Interviewer: The target is acylphosphatase from Sordariomycetes: MAIKRVYFLAHGGAVQGVGFRYFTRKQAVQHEITGWVRNTPNNKVEGEAQGEEAALSVFLKDVDKGPRGAHVARLDKEDRDVVDGEAGFEIRH

The starting minibinder is: SEEEAQRFLEMVRQTVIEAYRKGQDILEALRKLFEQNGLEFSSELEQAIKNFIYDGGIDLKDAESVLKNLDEFIMFLDDVIDEFGFFQ

Structure prediction before any mutation:
């Protein structure tokens, strides 16, 4: 069971003002993903997600779909080094 | 400030509970609360709240339904009011 870490960047359509960070954290908790999510100044949503590879894959599909009211036009992903001992999933402001 | 936001969110919690107790429309109760605190209850904010409820299968006109999901609603609303910049 491999632990992976991924940086993600969600491009709108519509990704801010729709509860995207709350939705992302809810999915992360559900799938035991750790990391963080924040709104960018240029109207995107970015974060890092870490967890078991299969669970991480499901989580990223959830993010790509987004909550009702969101329109994710593209989800960019980039591998990152695993962070030891990370607990929880943080909404950053 | 974050202290102002948390104080307001506690008022939201109390408003939902009161609306349930009195059989009142939760959306109207929230609109009144926002306006009483000088906060714009825009159509965009209203739609975000409705979308959250629709995703969860919650009837906004049924305060009992919202009450069962109150903690989740408060966490959602905390994120949204931050995005709208209400308590910077």

All structures and outcomes here are computed, not measured.

Can a candidate changing the binder's aspartate 55 to leucine and aspartate 82 to glutamate out-bind the starting design?

Designer: No, it is predicted to fall short. Asp55 originally forms a salt bridge and a hydrogen bond with target Arg68, while Asp82 engages target Arg21 and His93. Leucine removes a charge and glutamate moves one outward. Either could matter, but the candidate has no reliable placement on the target. The starting design remains the incumbent.

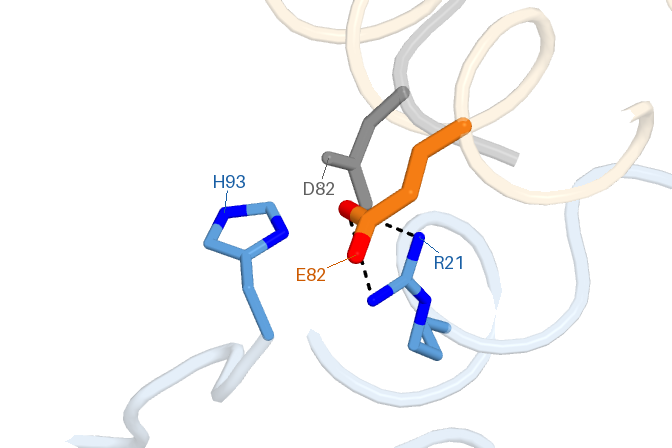
Aspartate 82 to glutamate, with the old side chain gray, the new one orange, and target Arg21 and His93 blue. Dashes in these pictures mark polar contacts in a single prediction; the text follows the consensus of the predictions, so the two can differ.

Interviewer: Does the binder hold more tightly with aspartate 79 to methionine and aspartate 82 to leucine?

Designer: No, predicted binding is weaker. Both aspartates form salt bridges with target Arg21, which hydrophobic side chains cannot do. That is the likely cost, though the new contacts are uncertain.

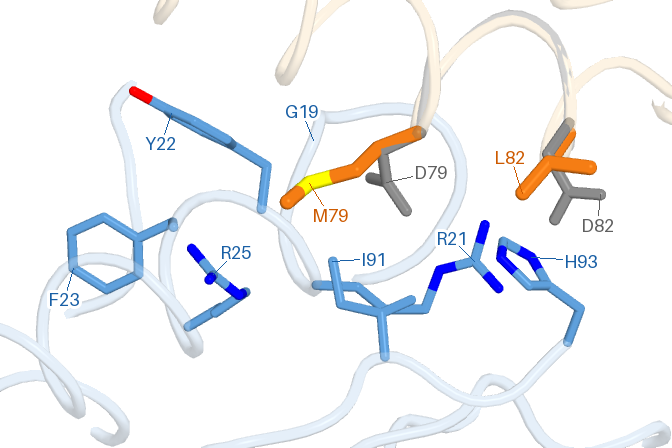
Aspartate 79 to methionine and aspartate 82 to leucine, overlaid on the earlier pose near target Arg21, Tyr22 and His93.

Interviewer: Do asparagine 51 to serine and aspartate 82 to leucine strengthen the binder's hold?

Designer: No, modelled binding gets weaker, with no clear docking position. Serine may not reach target Arg68 as Asn51 does, and leucine again removes a charge facing target Arg21.

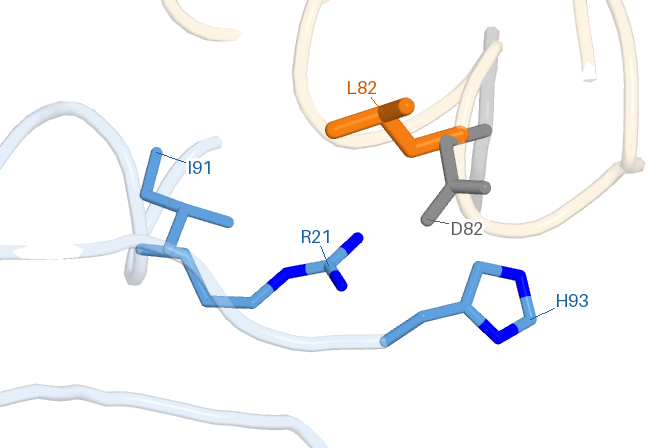
Aspartate 82 to leucine beside target Arg21, Ile91 and His93.

Interviewer: Does glutamate 83 to aspartate leave the binder's affinity unchanged?

Designer: No, predicted affinity actually increases greatly. This helix 4 residue keeps its hydrogen bonds to the target's Gly17 backbone and Asn39, and now also nestles against Gln16 and Gly17 and forms a salt bridge with Arg21. Binder Asp79 gains contact with target Gly19. Being one methylene shorter apparently lets the acid fit this loop more closely. This becomes the incumbent.

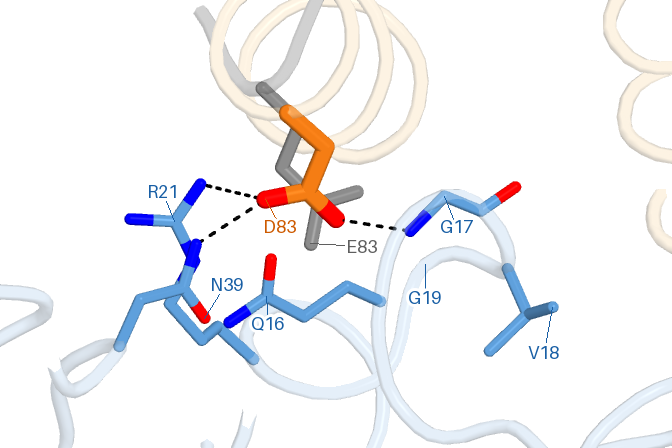
Glutamate 83 to aspartate among target Gln16, Gly17, Arg21 and Asn39.

Interviewer: Do tyrosine 54 to leucine and glutamate 72 to aspartate help or hurt the binder?

Designer: They help predicted binding, and both carry forward. Leu54 rests against target Arg68, as the tyrosine did. Position 72 still touches target Tyr22 but trades its hydrogen bond there for a salt bridge with target Lys26. That pairing may contribute, although neither substitution is tested alone.

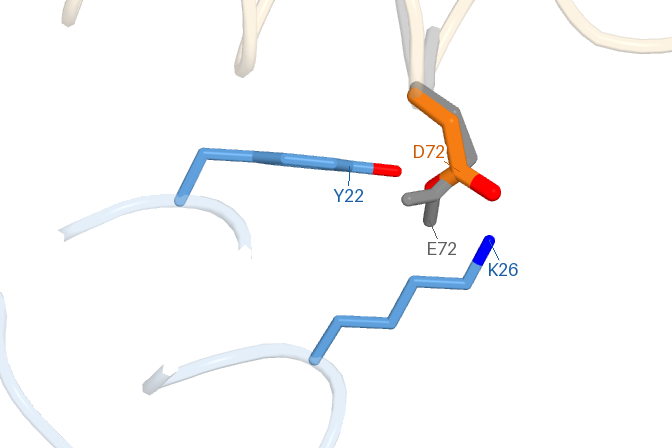
Glutamate 72 to aspartate beside target Tyr22 and Lys26.

Interviewer: Can a candidate with valine 80 to phenylalanine and aspartate 82 to glutamine out-bind the incumbent?

Designer: No, it is predicted to fall far short, and its placement is unresolved. Val80 only grazes the target loop from Gly17 to Gly19, where a ring might not fit. Glutamine can form hydrogen bonds but lacks the charge to pair with target Arg21.

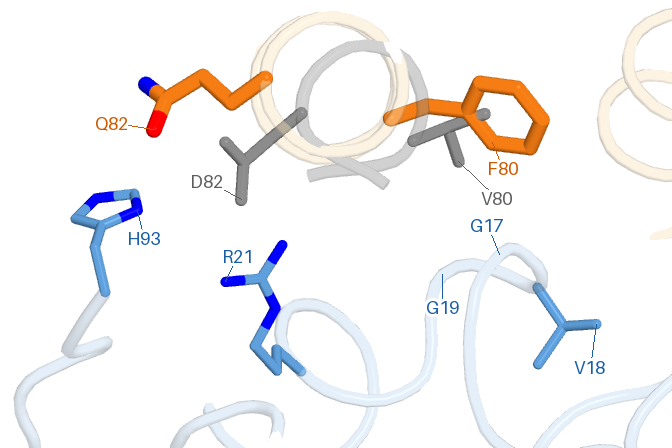
Valine 80 to phenylalanine and aspartate 82 to glutamine near target Gly17, Val18, Gly19 and Arg21.

Interviewer: Does the binder hold more tightly with aspartate 82 to alanine alone?

Designer: No, computed binding is far weaker. Alanine just brushes target Arg21, losing that salt bridge along with the hydrogen bond and packing to target His93. This isolates Asp82 as important, probably through those interactions.

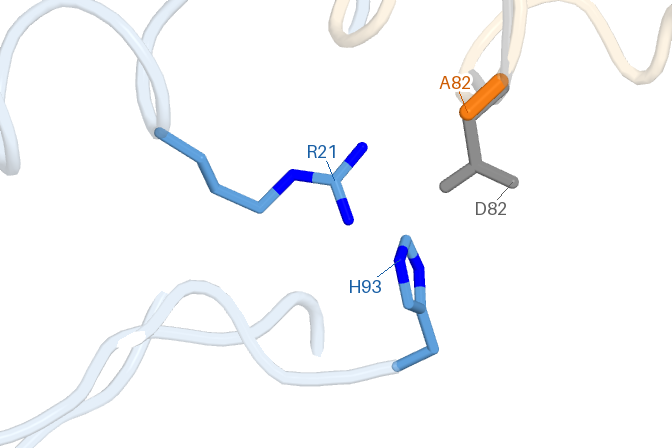
Aspartate 82 to alanine beside target Arg21 and His93.

Interviewer: Do phenylalanine 52 to leucine and aspartate 83 to phenylalanine strengthen the binder's grip?

Designer: No, predicted binding gets much weaker, and no dependable complex emerges. Leucine removes an aromatic ring lying against target Tyr22. Phenylalanine at 83 cannot supply the aspartate's polar bonds to target Gly17, Arg21 and Asn39, and may crowd the loop.

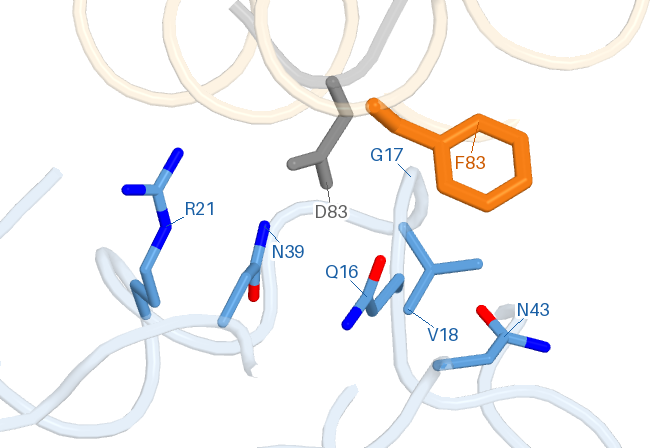
Aspartate 83 to phenylalanine among target Gln16, Gly17, Arg21 and Asn39.

Interviewer: Does returning aspartate 83 to glutamate leave the binder's affinity intact?

Designer: No, modelled affinity drops sharply. Glutamate keeps the hydrogen bonds to target Gly17 and Asn39 but loses the Arg21 salt bridge. Binder Asp79 also loses contact with target Gly19 and its hydrogen bonds to the Phe20 and Arg21 backbone. The charge is identical, so extra length seems to disturb the neighbouring helical turn too.

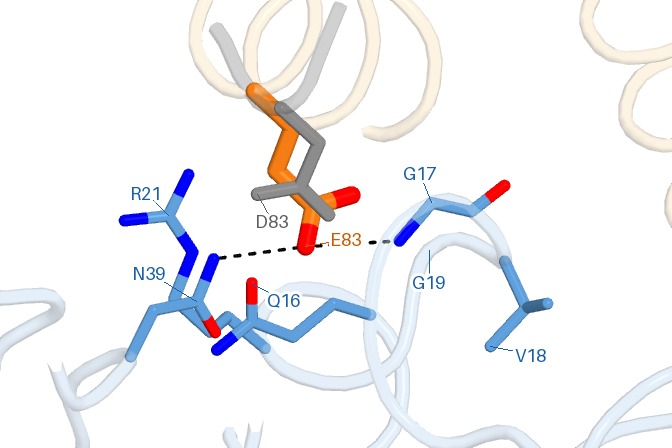
Aspartate 83 to glutamate among target Gln16, Gly17, Arg21 and Asn39.

Interviewer: Do phenylalanine 52 to aspartate and aspartate 72 to phenylalanine help or hurt the binder?

Designer: They hurt predicted binding badly. The new arrangement is uncertain, but the chemistry looks mismatched: a charge replaces the ring against target Tyr22, and a ring replaces the acid paired with target Lys26.

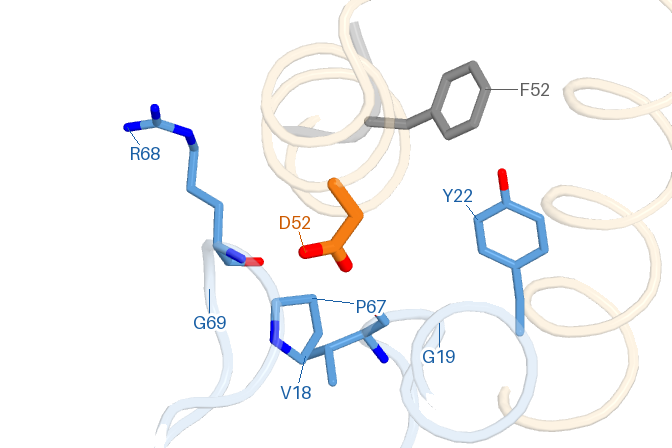
Phenylalanine 52 to aspartate, overlaid on the earlier pose near target Val18, Tyr22 and Arg68.

Interviewer: Can the aspartate 79 to phenylalanine candidate out-bind the incumbent?

Designer: No, it falls far short in the prediction, without a settled position on the target. Asp79 forms a salt bridge with target Arg21 and hydrogen bonds to the backbone of Phe20, Arg21 and Tyr22. These begin a helix, where exposed backbone NH groups welcome a small carboxylate. Phenylalanine presumably forfeits that network.

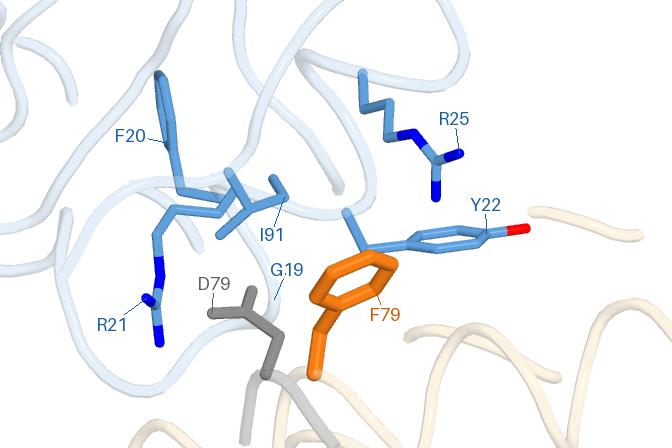
Aspartate 79 to phenylalanine beside target Gly19, Phe20, Arg21 and Tyr22.

Interviewer: Does the binder hold more tightly with aspartate 55 to tyrosine and valine 80 to serine?

Designer: No, binding is expected to be far weaker. Tyrosine cannot replace Asp55's salt bridge to target Arg68, and serine puts a polar group where valine skims target Val18. With no trustworthy geometry, both explanations stay tentative.

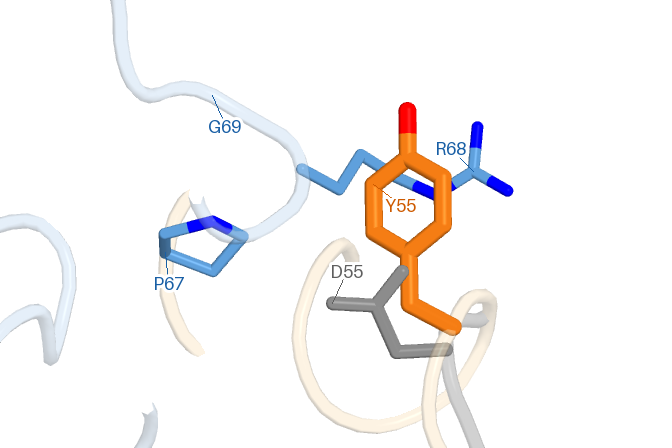
Aspartate 55 to tyrosine, overlaid on the earlier pose near target Pro67, Arg68 and Gly69.

Interviewer: Do asparagine 51 to serine and valine 80 to alanine strengthen the binder's hold?

Designer: No, computed binding gets far weaker, and the docking is unclear. Both side chains shrink, one beside target Arg68 and the other beside the target's Gly17 loop. Lost packing may contribute, but those modest contacts hardly explain so large a drop.

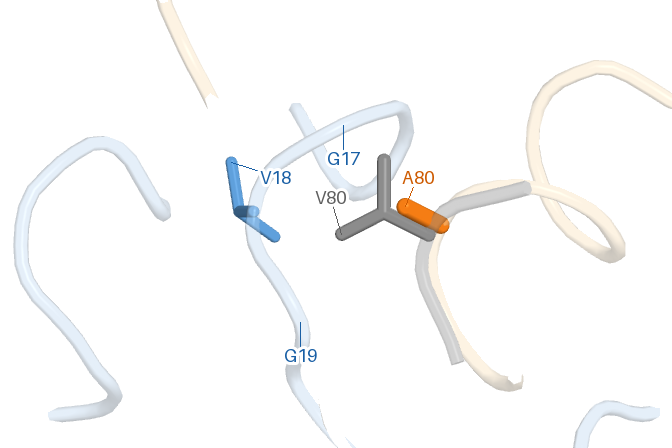
Valine 80 to alanine beside target Gly17, Val18 and Gly19.

Interviewer: Do leucine 9 to tyrosine and methionine 75 to glutamate leave the binder's affinity intact?

Designer: No, predicted affinity drops steeply. Glu75 keeps methionine's contact with target Tyr22 and adds a salt bridge to Arg25, while binder Asp55 loses its hydrogen bond to the target's Arg68 backbone. Position 9, in helix 1, has no lasting target contact either way. Tyrosine might disturb the binder's fold, or methionine might suit Tyr22 better. An added salt bridge guarantees nothing.

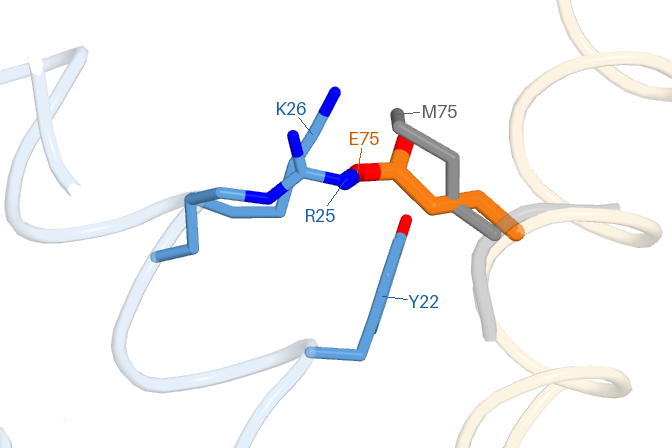
Methionine 75 to glutamate beside target Tyr22, Arg25 and Lys26.

Interviewer: Does leucine 54 to glycine help or hurt the binder?

Designer: It hurts modelled binding. Contact with target Arg68 almost vanishes, and binder Asp79 loses its hydrogen bond to the target's Arg21 backbone. The missing side chain probably costs packing, and glycine may also loosen the binder's helix 3.

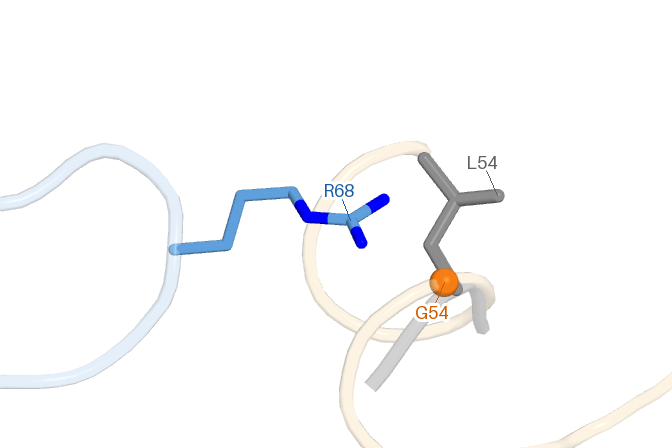
Leucine 54 to glycine beside target Arg68.

Interviewer: Can a candidate with tyrosine 20 to alanine and glutamate 44 to glutamine out-bind the incumbent?

Designer: Yes, it is predicted to, and it becomes the incumbent. Binder position 20, in helix 1, makes no persistent target contact before or after. Position 44, in helix 3, goes from none to a faint touch on target Gln16. These contacts do not explain the gain.

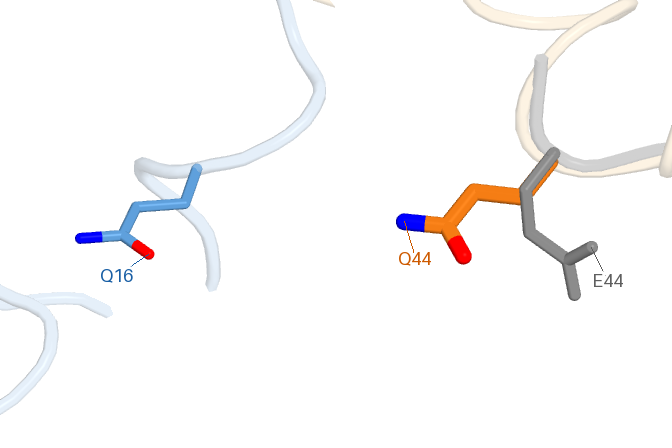
Glutamate 44 to glutamine beside target Gln16.

Interviewer: Does the binder hold more tightly with asparagine 51 to aspartate and aspartate 79 to lysine?

Designer: No, predicted binding is far weaker, with no convincing placement. An acid at 51 could in principle suit its neighbour, target Arg68. Lysine at 79, however, brings positive charge toward target Arg21 and the backbone groups that bonded to the aspartate, which is probably unfavorable.

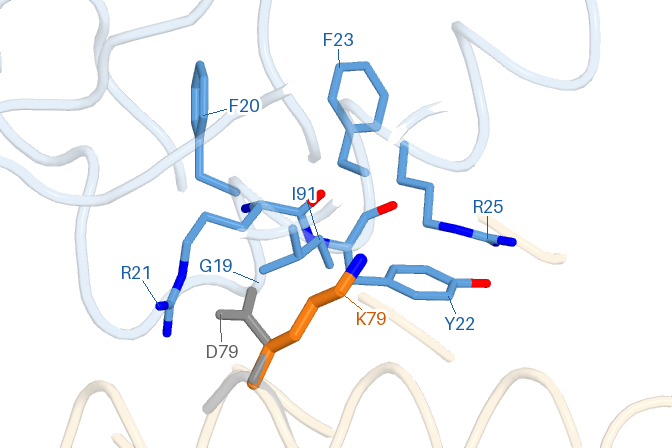
Aspartate 79 to lysine, overlaid on the earlier pose near target Phe20, Arg21 and Tyr22.

Interviewer: Do alanine 5 to methionine and lysine 22 to serine strengthen the binder's grip?

Designer: No, computed binding stays roughly where it was. Both sit in the binder's helix 1 and make no sustained target contact in either form, which fits the tie. Neither is kept.

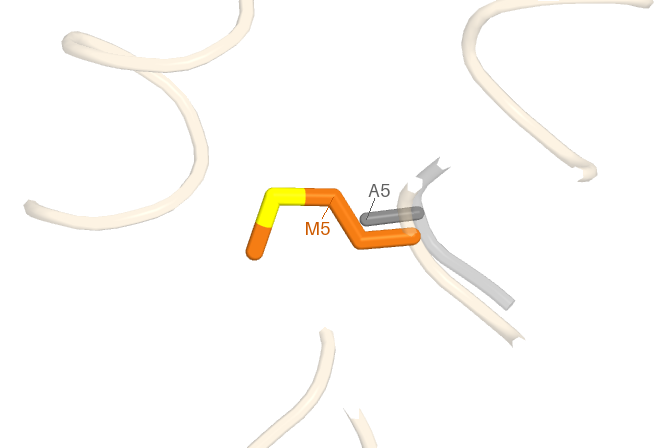
Alanine 5 to methionine, with no target residue close enough to draw.

Interviewer: Do alanine 48 to leucine and aspartate 72 to serine leave the binder's affinity intact?

Designer: No, predicted affinity drops greatly. Ala48 only grazes target Gly17, whereas Leu48 presses against Val18. Ser72 loses the salt bridge to target Lys26 and scarcely reaches Tyr22. Binder Met75 and Asp82 gain packing with target Arg25 and His93, respectively, but binder Leu54 and Asp55 lose theirs with target Arg68, along with Asp55's hydrogen bond. The bulkier leucine may shift the binder, though its effect cannot be separated from the lost charge.

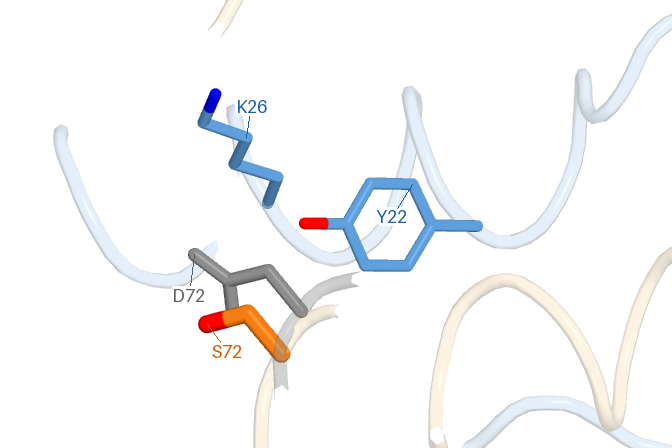
Aspartate 72 to serine beside target Tyr22 and Lys26.

Interviewer: Which design ranks best overall?

Designer: The one combining glutamate 83 to aspartate, tyrosine 54 to leucine, glutamate 72 to aspartate, tyrosine 20 to alanine and glutamate 44 to glutamine. It is predicted to bind far better than the start, with a confidently modelled interface.

Its sequence is: SEEEAQRFLEMVRQTVIEAARKGQDILEALRKLFEQNGLEFSSQLEQAIKNFILDGGIDLKDAESVLKNLDDFIMFLDDVIDDFGFFQ

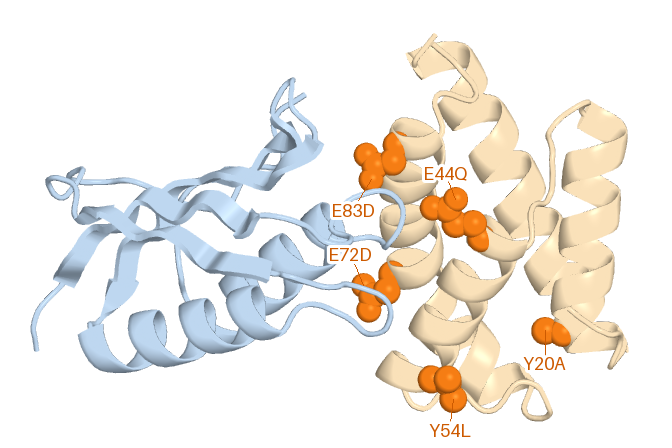
The final complex, with the target pale blue, the binder pale orange and side chains differing from the start as orange spheres.

Interviewer: What does this target want from a binder?

Designer: The predictions favor short acids on binder helix 4, gathered around target Arg21. Asp79 also caps the start of a target helix, Asp82 adds a salt bridge, and Asp83 reaches target Gly17 and Asn39. Single substitutions support each, and at 83 even glutamate appears too long.

Around that centre, they favor aromatic or hydrophobic side chains against target Tyr22, supplied by binder Phe52, Met75 and Phe76, and an acid at 72 facing target Lys26. Target Arg68 takes a salt bridge from binder Asp55 and packing from Asn51 and Leu54. Apart from Leu54, this evidence comes from paired substitutions, and Phe76 is never varied.

The predictions disfavor removing or reversing those negative charges, and glycine at 54. More tentatively, they argue against replacing Val80 or adding bulk at 48, both of which lie beside the target's Gly17 loop.